# Substitutions in a minibinder directed against a Bacillota prophage protein

The target is a prophage protein from Bacillota.

Target sequence: MRSSISARNISTAFVPNQTDNLIIQNLLPYEGTPLAIVKFKEICNDLSDYAYWFMLSTLWVSYSGFSELELWKELFSSNRGNKSISLMKPDELSALKKLPNKLTVYRAHRENELDWIAYTLDKKIAERFARERGSSEVTTYKVKKSDVLAYFTRRGEQEIIIIDNKKVKRRE

Starting binder sequence: MTEEERELERELGRLLLRTPVLGYAKAANAAASGSQTVEEAGREMFRKIDRVERELAKVPRERF

All structures and effects on binding described here are computational predictions rather than measurements.

## 1. Ala27 to Gln

In the binder mutant Ala27 to Gln, predicted target binding is greatly diminished. Both side chains rest against target Pro16 from the binder's first helix, but elsewhere on that helix Leu16, Pro20 and Tyr24 lose contact with target Val61, Thr58 and Pro16, respectively. The longer side chain may disturb the seating of the helix. The starting design remains the incumbent.

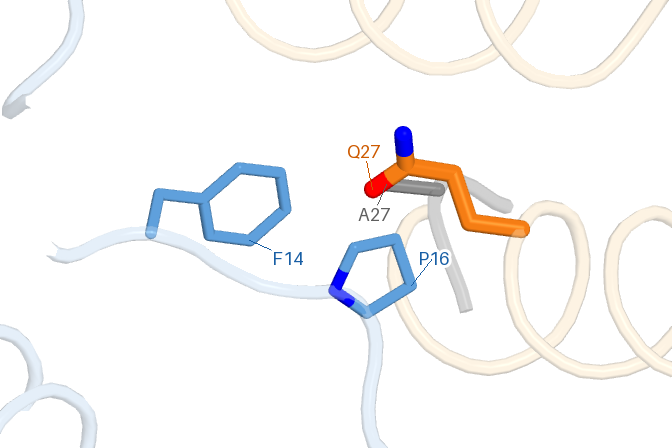
Ala27 to Gln beside target Phe14 and Pro16, with the old side chain in gray, the new in orange and target residues in blue. Only one of the repeated predictions is pictured each time, with dashes for its possible hydrogen bonds; the text follows the consensus of the predictions, so the two can differ.

## 2. Glu9 to Asp and Ala31 to Val

Our calculations indicate that Glu9 to Asp with Ala31 to Val favors complex formation. The shorter acid keeps the hydrogen bond to target Ser64, while valine packs against target Pro16, which alanine only grazes. Better nonpolar coverage of the proline is a plausible benefit, although neither substitution is tested alone. Both pass into the new incumbent.

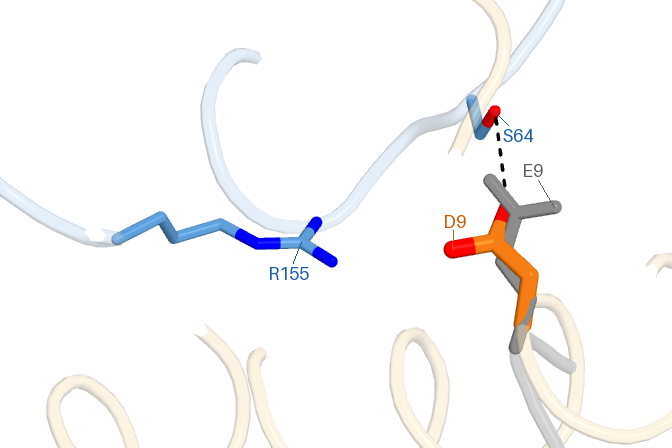
Glu9 to Asp, with target Ser64 and Arg155.

## 3. Glu39 to Leu and Phe64 to Gln

For the variant combining Glu39 to Leu and Phe64 to Gln, predicted affinity declines sharply, and the incumbent stands. Position 39, in the binder's second helix, has no lasting target contact in either form. The terminal Phe64 lies among target Trp60, Phe66, Leu69 and Trp72 and hydrogen-bonds through its backbone to target Arg107, whereas glutamine disengages. Release of the terminus may contribute, but the two substitutions cannot be separated.

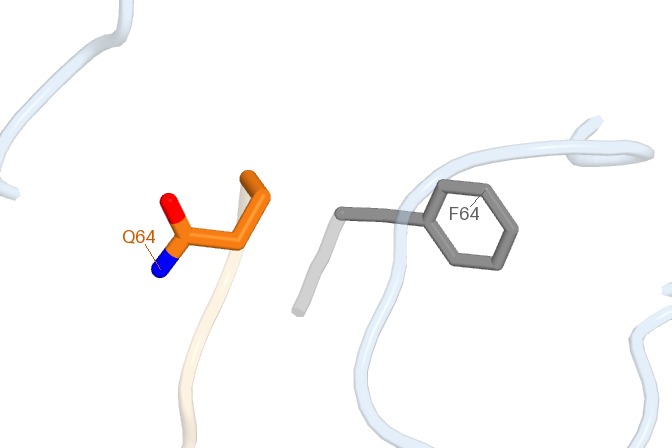
Phe64 to Gln, with the old binder superimposed on the new pose and no target residue near enough to draw.

## 4. Arg43 to Val and Phe64 to Pro

In the mutant carrying Arg43 to Val and Phe64 to Pro, predicted binding is preserved. Valine gives up the arginine's contact with target Arg8. Proline loses much of the phenylalanine's packing, yet touches target Trp60 and Tyr63 and retains the backbone bond to target Arg107, suggesting that an aromatic terminus is dispensable. Neither substitution is kept.

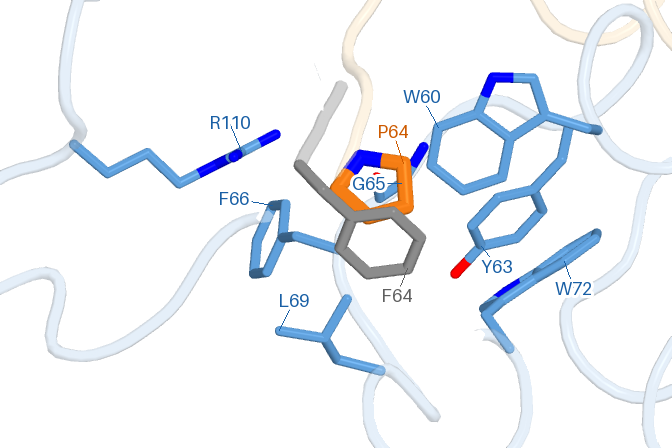
Phe64 to Pro, with target Trp60, Tyr63, Phe66, Leu69 and Trp72.

## 5. Arg61 to Asn

Arg61 to Asn is calculated to be neutral toward complex formation. In the binder's tail, arginine forms a salt bridge with target Glu157 but lies near the like charge of target Arg155. Asparagine hydrogen-bonds to the same glutamate, so lost attraction may be offset by relieved repulsion. The incumbent is unchanged.

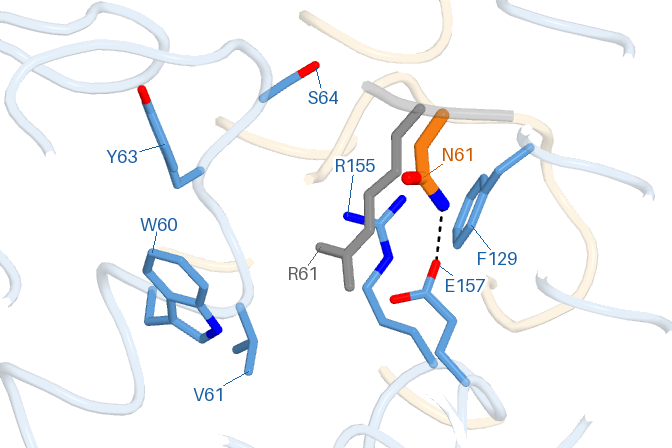
Arg61 to Asn, with target Val61, Arg155 and Glu157.

## 6. Pro20 to Asn and Ala27 to Met

With Pro20 to Asn and Ala27 to Met, computed affinity declines steeply, and the pair is discarded. Asparagine stays against target Phe54 and Thr58, adding a hydrogen bond to the latter. Methionine meets target Phe14 instead of Pro16, and binder Tyr24 loses its bond to the backbone of target Asn17. The result echoes that for glutamine at position 27, although burying a polar amide at position 20 could also be costly.

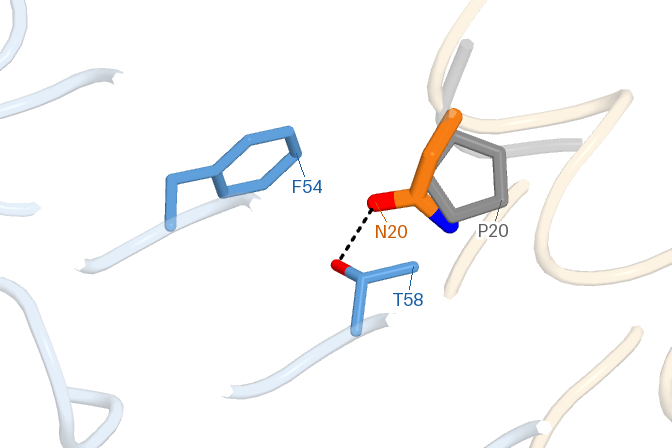
Pro20 to Asn, with target Phe54 and Thr58.

## 7. Met45 to Trp

In the mutant Met45 to Trp, modelled binding is diminished. Methionine reaches from the second helix to target Phe14 and Phe54. Tryptophan keeps both partners and adds target Tyr50, but neighboring binder Phe46 loses contact with target Phe14. The rigid indole may fit this aromatic surface less well than the flexible methionine, which is retained.

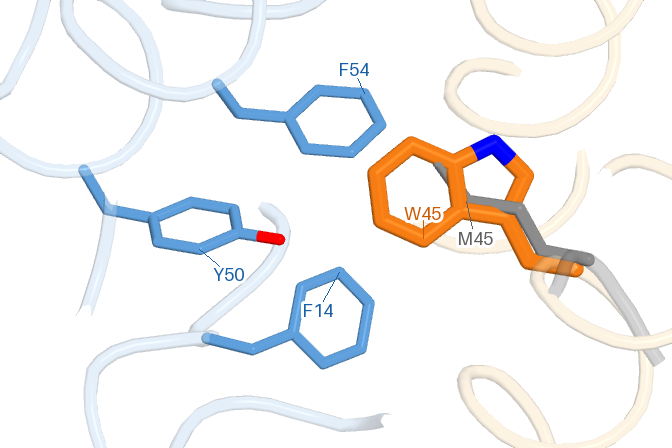
Met45 to Trp, with target Phe14, Tyr50 and Phe54.

## 8. Pro60 to Arg

Our calculations indicate that Pro60 to Arg neither favors nor disfavors complex formation. Proline merely brushes target Glu132, whereas arginine pairs with target Glu157, close to the positive target Arg155. Further along the tail, binder Arg63 loses its salt bridge to target Glu159, and binder Phe64 its bond to target Arg107. Gains and losses appear to cancel, and proline stays.

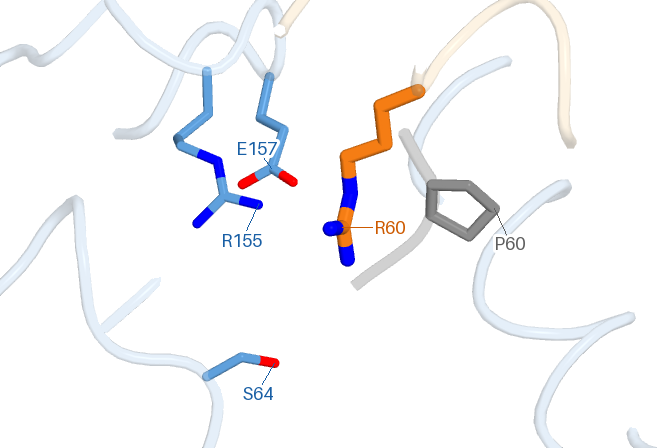
Pro60 to Arg, with target Ser64, Arg155 and Glu157 and the old binder superimposed on the new pose.

## 9. Pro20 to Ala

For the Pro20 to Ala variant, predicted affinity improves. Alanine keeps the contact with target Phe54 and gives up that with Thr58. In the second helix, binder Glu53 gains a salt bridge to target Arg154, and binder Leu56 a backbone hydrogen bond to target Arg155. Proline lacks the amide hydrogen needed for helical bonding, so alanine may regularize the first helix while remaining small and nonpolar. This mutant becomes the incumbent.

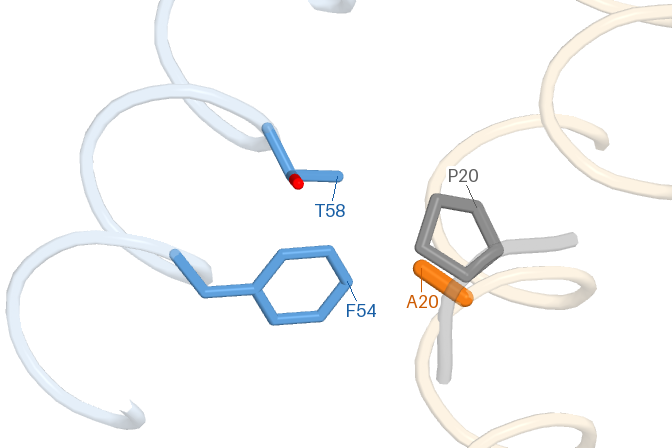
Pro20 to Ala, with target Phe54 and Thr58.

## 10. Arg43 to Val and Glu62 to Asp

In the mutant with Arg43 to Val and Glu62 to Asp, binding is expected to be preserved. Binder position 43 shifts its contact from target Ala7 to Arg8. In the tail, aspartate leans on target Phe66 in place of backbone hydrogen bonds to target Ser64 and Gly65. New contacts from binder Glu39 to target Ser4 and Ile5 may compensate. The incumbent stands.

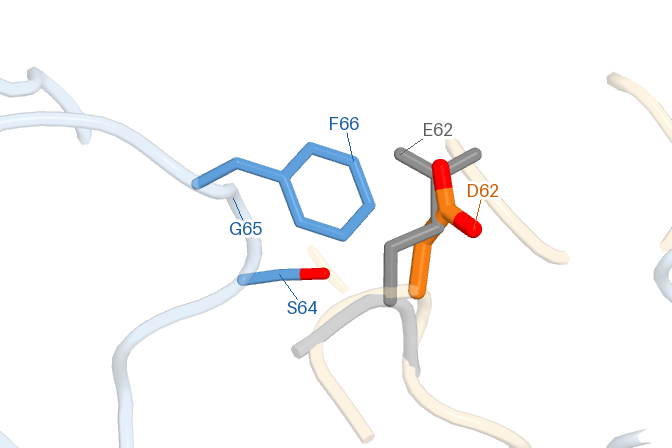
Glu62 to Asp, with target Ser64, Gly65 and Phe66.

## 11. Phe64 to Tyr

The calculations find Phe64 to Tyr neutral toward complex formation. The ring occupies much the same site among target Trp60, Phe66, Leu69 and Trp72, and tyrosine adds hydrogen bonds to the backbone of target Ser67 and Leu69. These may only repay the cost of removing water from its hydroxyl. Phenylalanine is retained.

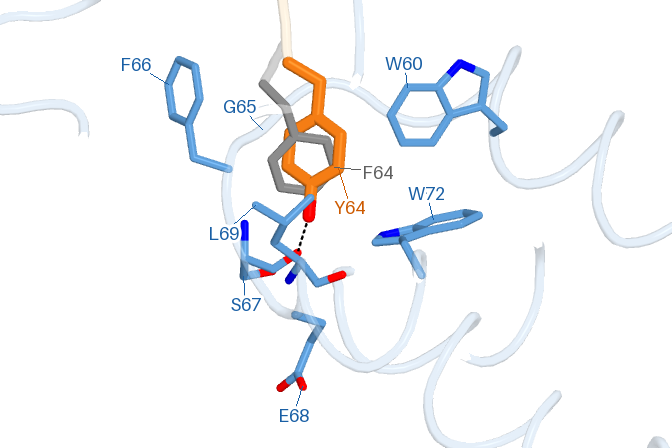
Phe64 to Tyr, with target Trp60, Phe66, Ser67, Leu69 and Trp72.

## 12. Arg43 to Phe and Ala57 to Gln

For the variant with Arg43 to Phe and Ala57 to Gln, predicted affinity holds steady. Phenylalanine loses the contact with target Ala7 and only skims the nearby surface. Glutamine extends alanine's contact with target Arg155 to Arg154 and Gly156 and bonds to the Arg154 backbone. However, binder Glu53 and Leu56 lose their polar links to this target loop, suggesting an even exchange. Neither substitution is adopted.

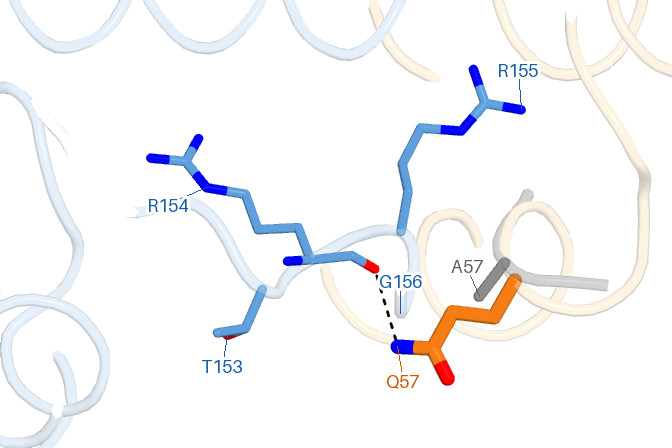
Ala57 to Gln, with target Arg154, Arg155 and Gly156.

## 13. Tyr24 to Lys

In the mutant Tyr24 to Lys, predicted binding is diminished. From the first helix, tyrosine packs among target Phe14, Pro16, Asn21 and Ile24 and hydrogen-bonds to target Asn17 and Asp20. Lysine touches target Ile24 and Phe54 and makes a backbone bond to target Asn21, but probably cannot replace a broad ring with a polar tip. The incumbent keeps its tyrosine.

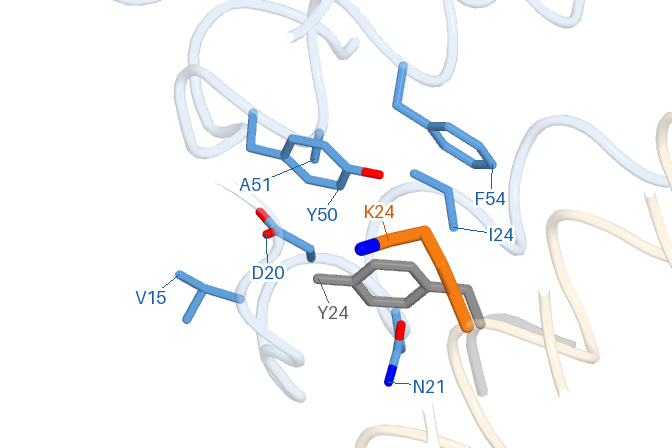
Tyr24 to Lys, with target Asp20, Asn21, Ile24 and Phe54.

## 14. Asp50 to Leu

Our calculations indicate that Asp50 to Leu is neutral toward complex formation. Leucine removes a salt bridge from the second helix to target Lys89 and scarcely reaches that residue, while binder Glu53 loses its pairing with target Arg154. These ion pairs seem to contribute little on balance, as is common where water competes for charged groups. The incumbent is unchanged.

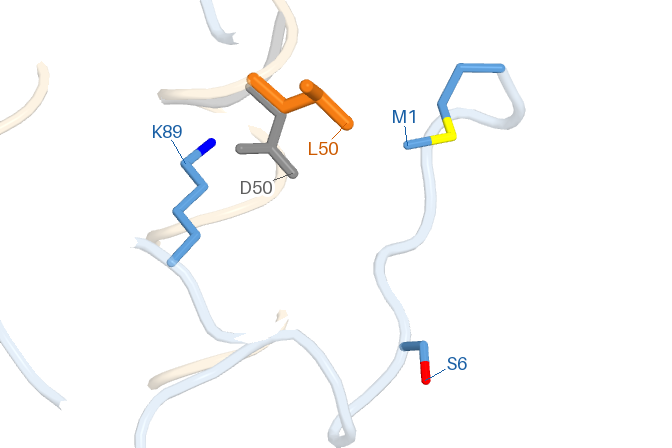
Asp50 to Leu, with target Met1, Ser6 and Lys89.

## 15. Phe64 to Pro

For Phe64 to Pro alone, computed affinity holds steady. Proline leaves the site around target Trp60 and Trp72 and settles against target Phe129, with backbone hydrogen bonds to target Arg107, as before, and Arg133. The tail apparently has an alternative way to attach. The substitution is not carried forward.

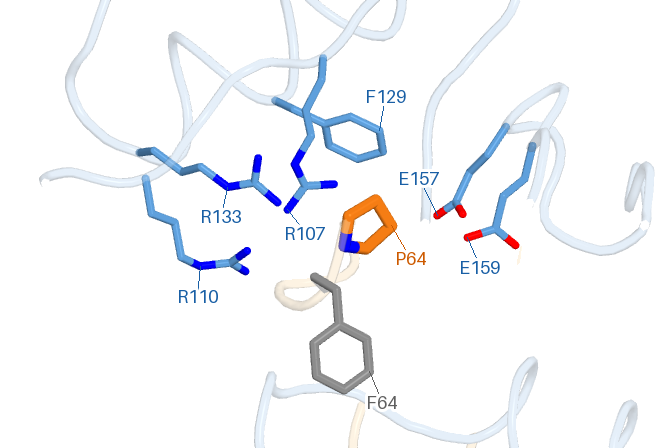
Phe64 to Pro, with target Arg107, Phe129 and Arg133 and the old binder superimposed on the new pose.

## 16. Glu62 to Lys

In the mutant Glu62 to Lys, modelled binding is preserved. Glutamate bonds to target Ser64 and Gly65 through its backbone, whereas lysine makes only a glancing contact with target Arg133. Neither those bonds nor the negative charge appears essential. The incumbent remains in place.

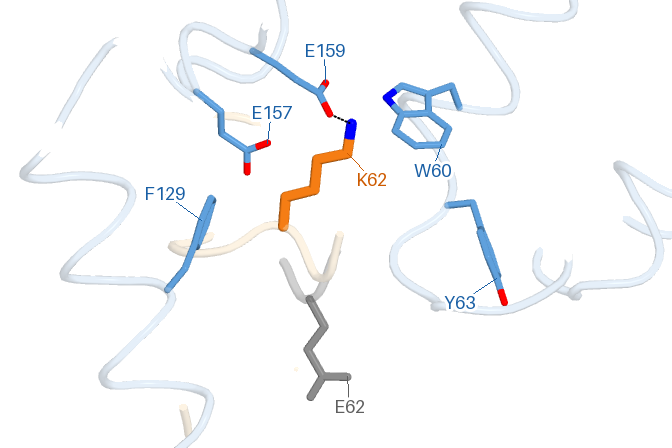
Glu62 to Lys, with target Trp60, Tyr63, Phe129, Glu157 and Glu159 and the old binder superimposed on the new pose.

## 17. Val59 to Phe and Phe64 to His

Val59 to Phe with Phe64 to His is calculated to leave complex formation about as favorable as before. Binder position 59 bonds to target Arg155 through its backbone with either side chain. Histidine packs less extensively than Phe64, but keeps target Phe66, Leu69 and Arg107 as partners and adds hydrogen bonds to the target backbone at Phe66, Ile117 and Ala118. Polar contacts may thus replace lost packing. Neither substitution is kept.

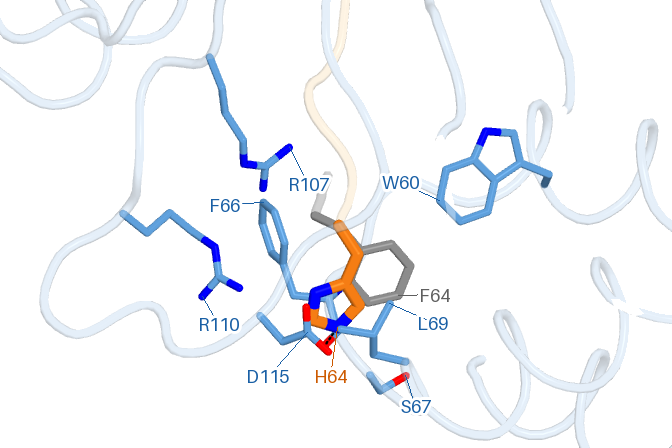
Phe64 to His, with target Trp60, Phe66, Leu69 and Arg107.

## 18. Ala28 to Leu and Ile49 to Met

For the variant with Ala28 to Leu and Ile49 to Met, predicted affinity is essentially unchanged. Leucine adds target Gln18 to alanine's contacts with Pro16, Asn17 and Asn21, while methionine, like isoleucine, rests on target Phe54. Binder Tyr24 and Asn29 lose hydrogen bonds to target Asp20 and Gln18, respectively, which may offset the added packing. The incumbent stands.

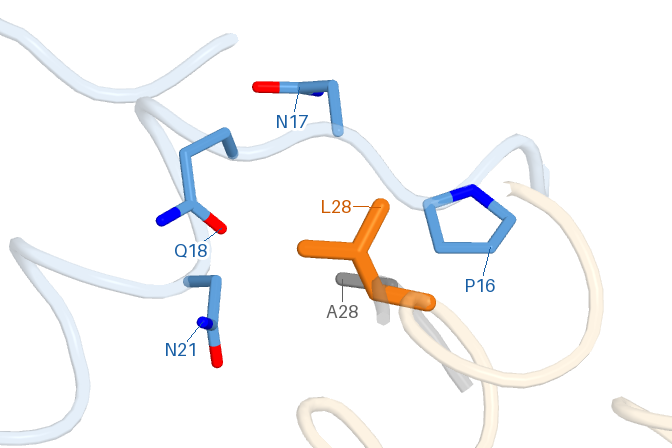
Ala28 to Leu, with target Pro16, Asn17, Gln18 and Asn21.

## The resulting design and the preferences of the target

The best design carries Glu9 to Asp, Pro20 to Ala and Ala31 to Val. Its interface is modelled with confidence, and its predicted binding is far better than that of the start.

Final binder sequence: MTEEERELDRELGRLLLRTAVLGYAKAANAVASGSQTVEEAGREMFRKIDRVERELAKVPRERF

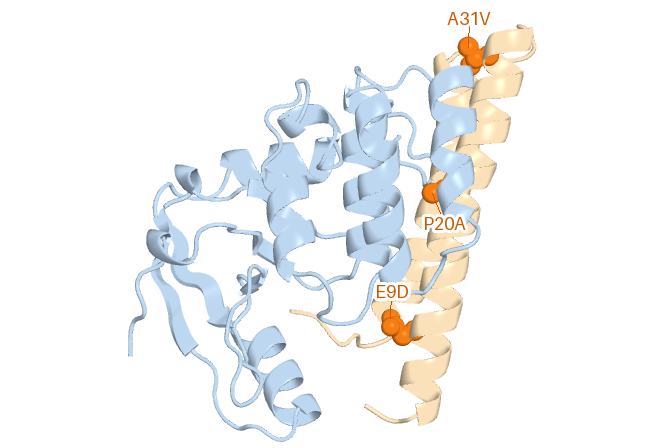
The final complex, with the target in pale blue, the binder in pale orange and side chains that differ from the start as orange spheres.

The predictions favor two binder helices fitted closely over target Phe14, Pro16, Ile24 and Phe54. On the first helix, they prefer a small, helix-forming alanine at position 20, a tyrosine at 24 that both packs and hydrogen-bonds, and alanine at 27. Asp9 and Val31 are favored as a pair. On the second helix, flexible Met45 covers the target's aromatic residues alongside Phe46 and Ile49. The substitutions to avoid are glutamine at 27, lysine at 24, tryptophan at 45, and asparagine at 20 combined with methionine at 27.

The predictions are more permissive at binder positions 43, 50 and 57 and in the tail, where added contacts bring no clear gain. Position 64 accepts phenylalanine, tyrosine, histidine or proline, all of which keep some packing and a backbone bond to target Arg107. Glutamine, tested only with leucine at 39, loses both, and that pair is strongly disfavored. The favored binder therefore has a closely fitted helical core and a tail that stays attached, in any of several arrangements.